Interviewer: The target is the S24 family peptidase from Faecalicoccus pleomorphus: MKRIRTPELNIKLGEKPTDYFMLPKALCDENKTYFAFTASGDGMALENIRSGDIVIFEETDKIENGDIGCFRFKDNQMACKKYFYDEENKLHILEFCDLKQKPIIVKEKEKFQVLGKLAFVFNRKN

The starting nanobody, numbered sequentially, is: DVQLQESGGGLVQAGGSLRLSCAASGSFSDVSRAGWWRQAPGKEREFVARITAFGNIKLADSVKGRFTISIDSAENTLALQMNRLKPEDTAVYYCFARYYDDYWGQGTQVTVSS

Backbone model:
């Protein structure tokens, strides 16, 4: 009898999860945990992430320049964007990937937290 | 400043159960992760269990299948259910919460007699 894995993705701390995305075990690192969002809007279209796509993040507090991550900042705002750190001006820069929207800027003195790093994207056809 | 207060520790025989609770002055719905660490005499503090903002749970290998971590959002408490306790589980247990900064409780003693 073959073992079938059903990776779980939970959505909020303290709430019982109501929505799960089934991630094939072959894609998972068993030493990691993951979370997912359904993308809204086309702000990351240049990274082939469009509205309705399932975006899966590895839970980590480590991020490097050029990575796509998920962040919490200021007054519990959240964004999933491309990350750069501006050393000269001490700024966290969260870039849209659409050639249209200005980046979200978070000053180093403001509250900022890395929640995860992009692991997988599951695109909808079209 | 967030304050964390553990309760539910005590003396229990091996094979028994205890439920630890941690109350917080801040909301657990606002943490990125919360959990439990423990320290036995003469040892470094070691990881026991944590739950993240997305509900993902990790447990130390030594407690898997015996301990369960949960948050009660209505009561705003973090819980650790400890079953099939062993003498090796004897330690001071600390509540931990990471908002943007890290906060620790003062600890509660758990003693498991053989």
């Amino acid at each position: 009898m073959k073992r079938i894995r059903t990776p779980e993705l939970n959505i909020k701390l303290g709430e019982k999860p109501t929505d799960y995305f089934m991630l094939p075990k072959a894609l998972c690192d068993e030493n990691k945990t993951y979370f997912a969002f359904t993308a809204s809007g086309d702000g990351m279209a240049l990274e082939n992430i469009r509205s309705g796509d399932i975006v899966i993040f590895e839970e980590t507090d480590k991020i490097e320049n050029g990575d796509i991550g998920c962040f919490r900042f200021k007054d519990n705002q959240m964004a999933c964007k491309k990350y750069f750190y501006d050393e000269e001006n001490k700024l966290h820069i969260l870039e849209f990937c659409d050639l249209k929207q200005k980046p979200i800027i978070v000053k180093e003195k403001e509250k900022f937290q890395v929640l995860g790093k992009l692991a997988f994207v599951f695109n909808r056809k079209n | 400043d967030v304050q964390l207060q553990e309760s539910g520790g005590g003396l229990v025989q091996a094979g028994g159960s205890l439920r630890l609770s941690c109350a917080a002055s801040g909301s657990f719905s606002d943490v990125s992760r919360a959990g439990w660490w423990r320290q036995a005499p003469g040892k470094e503090r070691e990881f026991v269990a944590r739950i993240t903002a997305f509900g993902n749970i990790k447990l130390a290998d030594s407690v898997k299948g015996r301990f369960t971590i949960s948050i009660d959002s209505a009561e705003n408490t973090l819980a650790l259910q400890m079953n099939r306790l062993k003498p090796e589980d004897t330690a001071v247990y600390y509540c931990f919460a990471r908002y943007y900064d890290d906060y620790w409780g003062q600890g509660t003693q758990v003693t498991v007699s053989s």

Designer: All structures and binding effects here are computed, and none has been tested by experiment.

Interviewer: What's the likely effect of S32→V/F54→S/Y99→G?

Designer: Likely a large loss in binding. In the starting binder, S32 in CDR1 hydrogen-bonds to the target's Q113, and the backbone of Y99 in CDR3 bonds to R72 and Q113. F54 in CDR2 rests against the target's F35, F37, E59, M78 and L115, a mostly hydrophobic patch. The variant has no reliable modelled placement, and the mutations can't be judged separately.

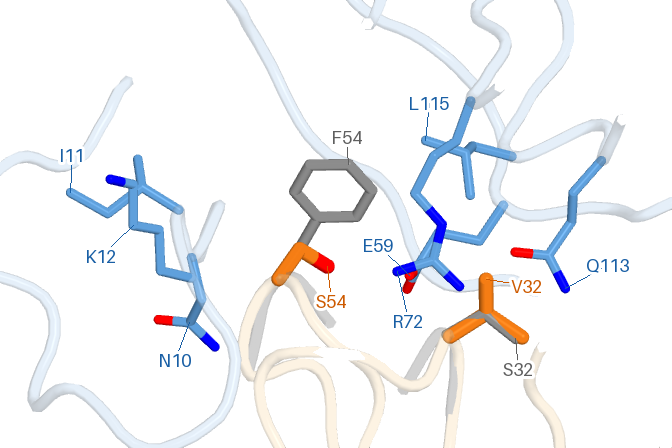
F54→S and S32→V laid onto the starting pose, with old side chains gray, new ones orange and target residues, including E59, Q113 and L115, blue. The close-ups each come from a single predicted structure, whose polar contacts are dashed; only those that persist from model to model count as bonds in the text.

Interviewer: If Y100→E went into the binder, would the complex be more or less stable?

Designer: About equally stable, by prediction. The CDR3 tyrosine lies against the target's R72, K111, F112 and Q113, while glutamate keeps only K111. The binder also loses hydrogen bonds from S32 and Y99, but its D30 gains a salt bridge to K111 and bonds to N76 and Q113, which may compensate. The starting design remains the running best.

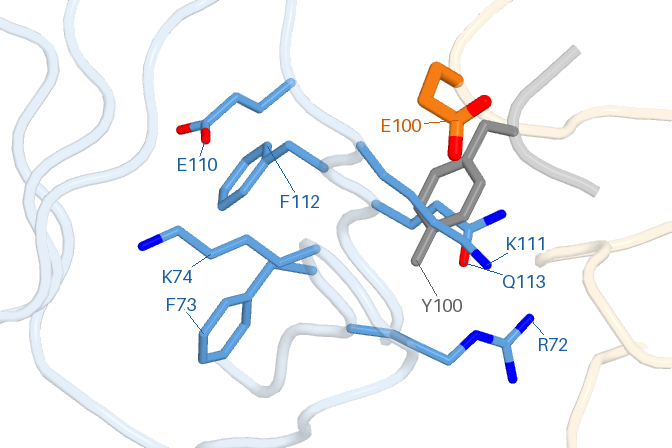
Y100→E beside the target's R72, K111, F112 and Q113.

Interviewer: What happens to affinity with F54→V?

Designer: Predicted affinity falls sharply, and the binder's position becomes uncertain. Valine is hydrophobic too, but probably too short to replace the ring's contacts with the target's F35 and L115.

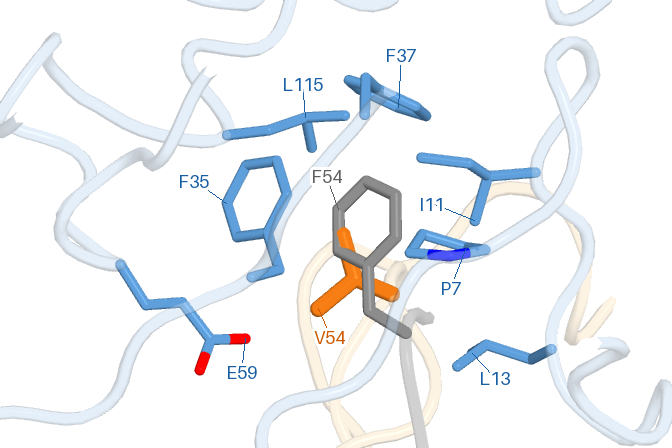
F54→V near the target's F35, F37, E59 and L115.

Interviewer: What's the effect of S32→V/K58→L?

Designer: Neutral, as modelled. V32 trades serine's hydrogen bond for packing against the target's Q113 and L115. In CDR2, L58 settles against the target's N31, which lysine only grazed. The binder's N56 gains a bond to R5, but Y99 and Y100 lose contact with R72. The exchanges seem to cancel, and neither mutation is kept.

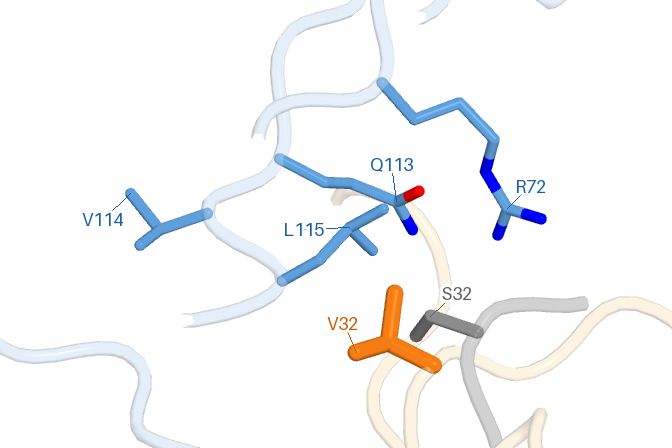
S32→V beside the target's Q113 and L115.

Interviewer: What's the likely effect of I51→L/F54→V?

Designer: Likely a large loss, with no dependable pose. The binder's I51, in CDR2, has no consistent target contact. F54→V was similarly costly alone, so leucine next door appears to offer no rescue.

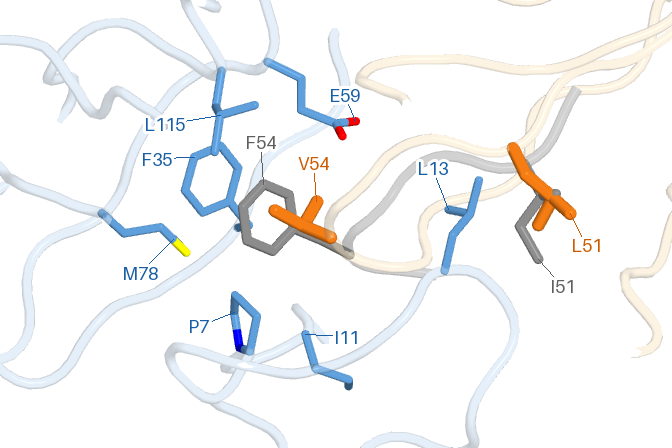
F54→V and I51→L with the target's F35, E59, M78 and L115.

Interviewer: Would S32→V/R98→K/Y99→G make the complex more or less stable?

Designer: More stable, in the prediction. V32 again meets the target's Q113 and L115. In CDR3, K98 touches the target's D61 without arginine's salt bridge, and the binder's R33 forms one there instead. G99 loses the backbone bond to R72 but keeps the one to Q113, which needs no side chain. The binder's A53 also reaches I11. No single mutation can take the credit, and all three enter the running best.

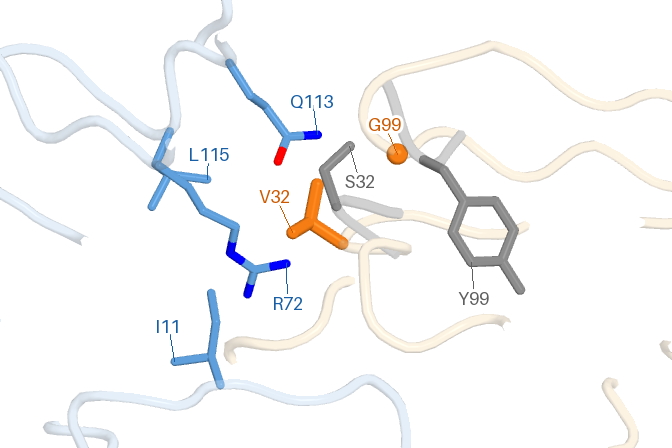
S32→V and Y99→G with the target's I11, R72, Q113 and L115.

Interviewer: What happens to affinity when F54→S is introduced now?

Designer: It is predicted to fall steeply. In the running best, F54 contacts the target's P7, I11, F35, E59 and L115, and its backbone bonds to R5. Serine leaves no trustworthy pose, presumably because nothing in this variant makes up for the lost packing.

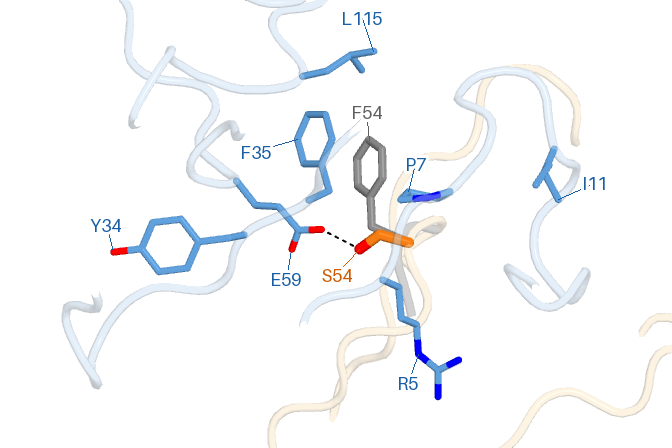
F54→S near the target's P7, I11, F35, E59 and L115.

Interviewer: And the effect of S29→F?

Designer: Neutral, as computed. This CDR1 position gives up a backbone bond to the target's R72, and the new ring leans on K12. It looks like an even trade, and serine stays.

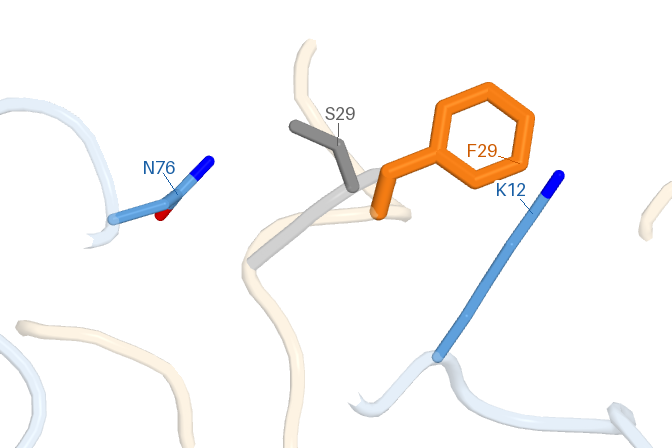
S29→F with the target's K12 and N76.

Interviewer: What's the likely effect of K58→L on its own?

Designer: Likely a gain. Leucine sits against the target's N31, where lysine hardly made contact, so a compact nonpolar side chain may fit better. The binder's R33 loses its salt bridge to D61, though, and the contacts don't fully explain why leucine helps now when its earlier pairing with S32→V was neutral. L58 joins the running best.

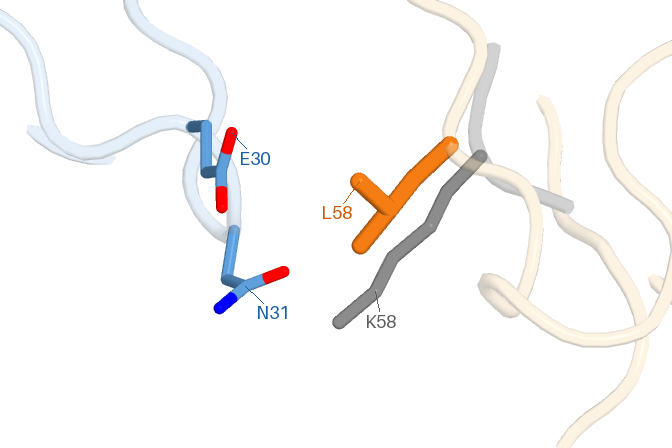
K58→L beside the target's E30 and N31.

Interviewer: With F54→Y, would the complex be more or less stable?

Designer: Much less stable, the prediction says. Tyrosine keeps the target's F35 and E59 but leaves P7, I11 and L115 for L9 and N10, while the binder's N56 picks up P7. The added hydroxyl may be hard to accommodate in the hydrophobic spot that phenylalanine occupies.

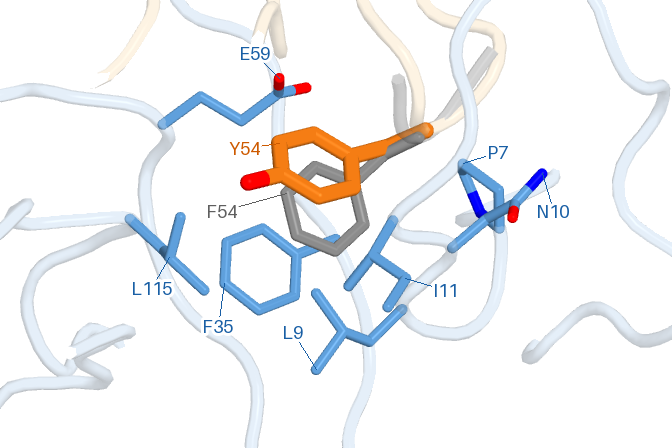
F54→Y among the target's L9, N10, I11, F35 and L115.

Interviewer: What happens to affinity with F28→D/Y100→E?

Designer: Predicted affinity falls. F28 in CDR1 only brushes the target's L13, and aspartate makes no lasting contact. E100 keeps K111 and Q113 but loses R72, F112 and tyrosine's hydrogen bond to N76. The binder's D30 gains a backbone bond to Q113, but V32 and G99 let go of that residue, and K98 leaves D61. Y100→E was neutral earlier, so F28→D or the changed background could be responsible.

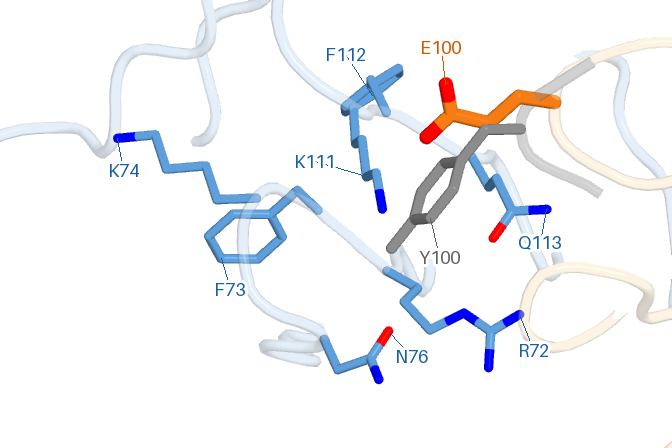
Y100→E with the target's R72, N76, K111, F112 and Q113.

Interviewer: What's the effect of F54→R/L58→M?

Designer: Negative, and strongly so, by prediction. The variant can't be placed with confidence. Arginine brings a charge to a largely hydrophobic patch, and methionine replaces the leucine against the target's N31. Earlier results make position 54 the likelier cause, but this pair doesn't isolate it.

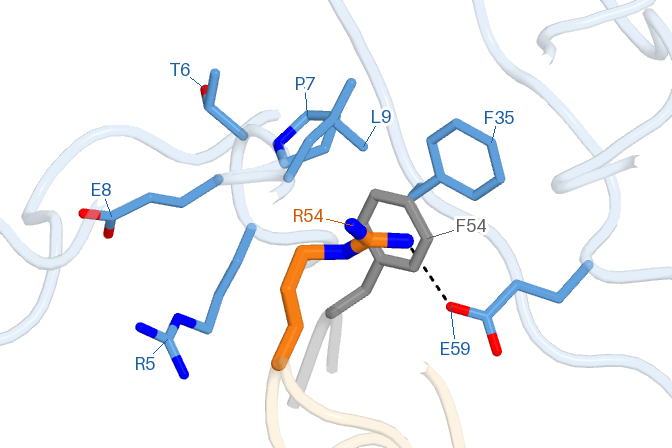
F54→R near the target's P7, F35 and E59.

Interviewer: What's the likely effect of Y100→R?

Designer: Likely a loss. Arginine bonds to the backbone of the target's K74 and still touches K111, but gives up R72, N76, F112 and Q113. It seems to cover this surface less well than the ring, and its positive charge may be unwelcome among basic neighbors.

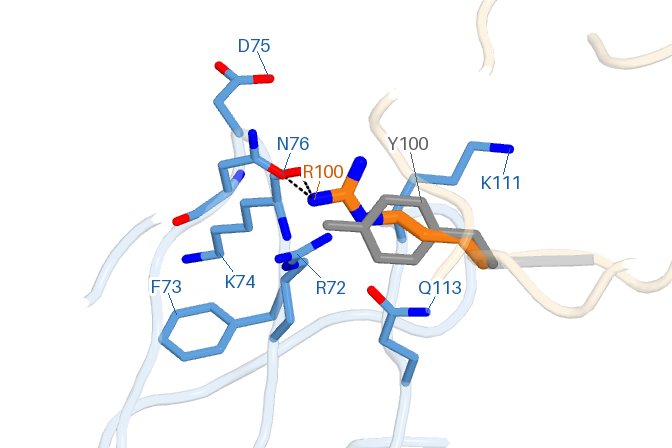
Y100→R with the target's R72, K74, N76 and K111.

Interviewer: Would N56→L/Y100→H leave the complex more or less stable?

Designer: Far less stable as modelled, with no convincing pose. N56 in CDR2 lies against the target's T33 and E59, and hydrogen-bonds to E59 and the backbone of Y34. Leucine's side chain can't make those bonds, and histidine offers a smaller ring than Y100. Either could contribute.

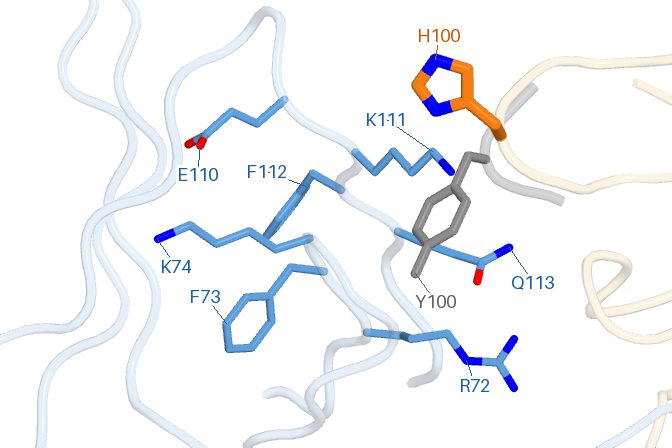
Y100→H laid onto the running best's pose, near the target's R72, K111, F112 and Q113.

Interviewer: What happens to affinity with R33→K/N56→D/L58→K?

Designer: It is expected to drop sharply, and the pose is again unresolved. The binder's R33, in CDR1, bonds to the backbone of the target's T60 and L115, which lysine may not manage. D56 loses asparagine's hydrogen-bond donor and puts a negative charge beside the target's E59, while K58 undoes a favorable mutation. Their shares can't be separated.

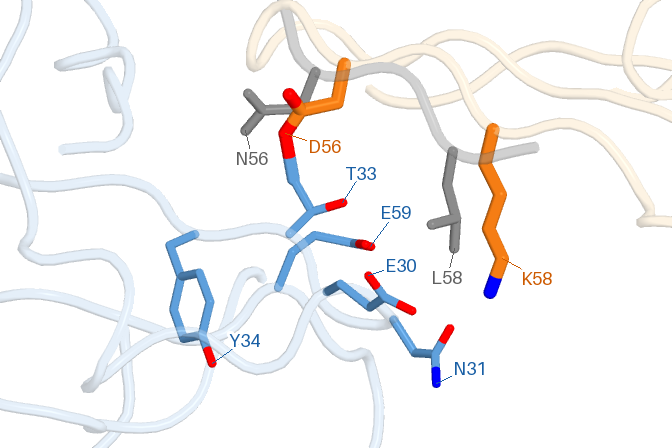
N56→D and L58→K with the target's N31, T33, Y34 and E59.

Interviewer: What's the effect of T52→S/F54→S?

Designer: Positive, by prediction. S52 in CDR2 keeps threonine's hydrogen bond to the target's E59 but no longer packs against it. S54 gives up the ring's wider contacts, touches P7 and bonds to the backbone of N10. The binder's V32 now reaches I11, R33 rests against T60, and R50 gains a salt bridge to E59.

F54→S was very costly before, so its effect depends on context. Removing threonine's methyl may let the loop settle differently, but T52→S is never tried alone, and L58 was also absent from the earlier S54 variants. Both mutations are kept.

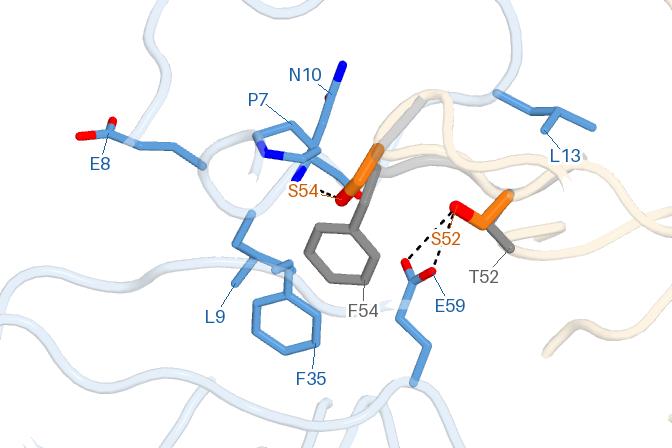
F54→S and T52→S with the target's P7, N10 and E59.

Interviewer: Which design is best overall?

Designer: That last variant, which carries S32→V/T52→S/F54→S/K58→L/R98→K/Y99→G. It has a confidently modelled interface and is predicted to bind far better than the start: DVQLQESGGGLVQAGGSLRLSCAASGSFSDVVRAGWWRQAPGKEREFVARISASGNILLADSVKGRFTISIDSAENTLALQMNRLKPEDTAVYYCFAKGYDDYWGQGTQVTVSS

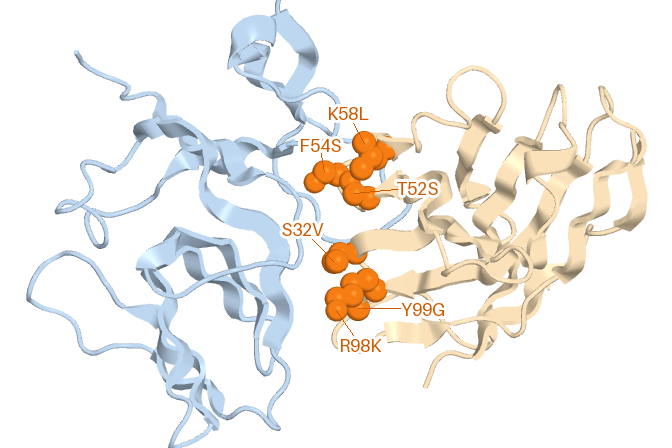
The final complex, with the target pale blue, the binder pale orange and side chains that differ from the start as orange spheres.

Interviewer: So what does this target want from a binder?

Designer: The predictions favor polar partners around the target's E59: a hydroxyl at binder position 52, arginine at 50, and asparagine at 56, which also bonds to the Y34 backbone. Leucine at 58 suits the target's N31. In the best design, the binder's V32 and A53 supply small nonpolar side chains against I11, with V32 also covering L115, and R33 bonds to the target's backbone.

Along the target's R72 and K111 to Q113, they favor tyrosine at 100, supported by backbone bonds from the binder's D30 and G99, with K98 beside the target's D61. Arginine at 100 does worse, and glutamate at best breaks even.

Position 54 is best chosen together with its neighbors. With T52 in place, phenylalanine is favored, and every variant with valine, tyrosine, arginine or serine there fares badly, yet the best design pairs S54 with S52. Replacing N56 also looks risky, though that evidence comes only from combined mutations.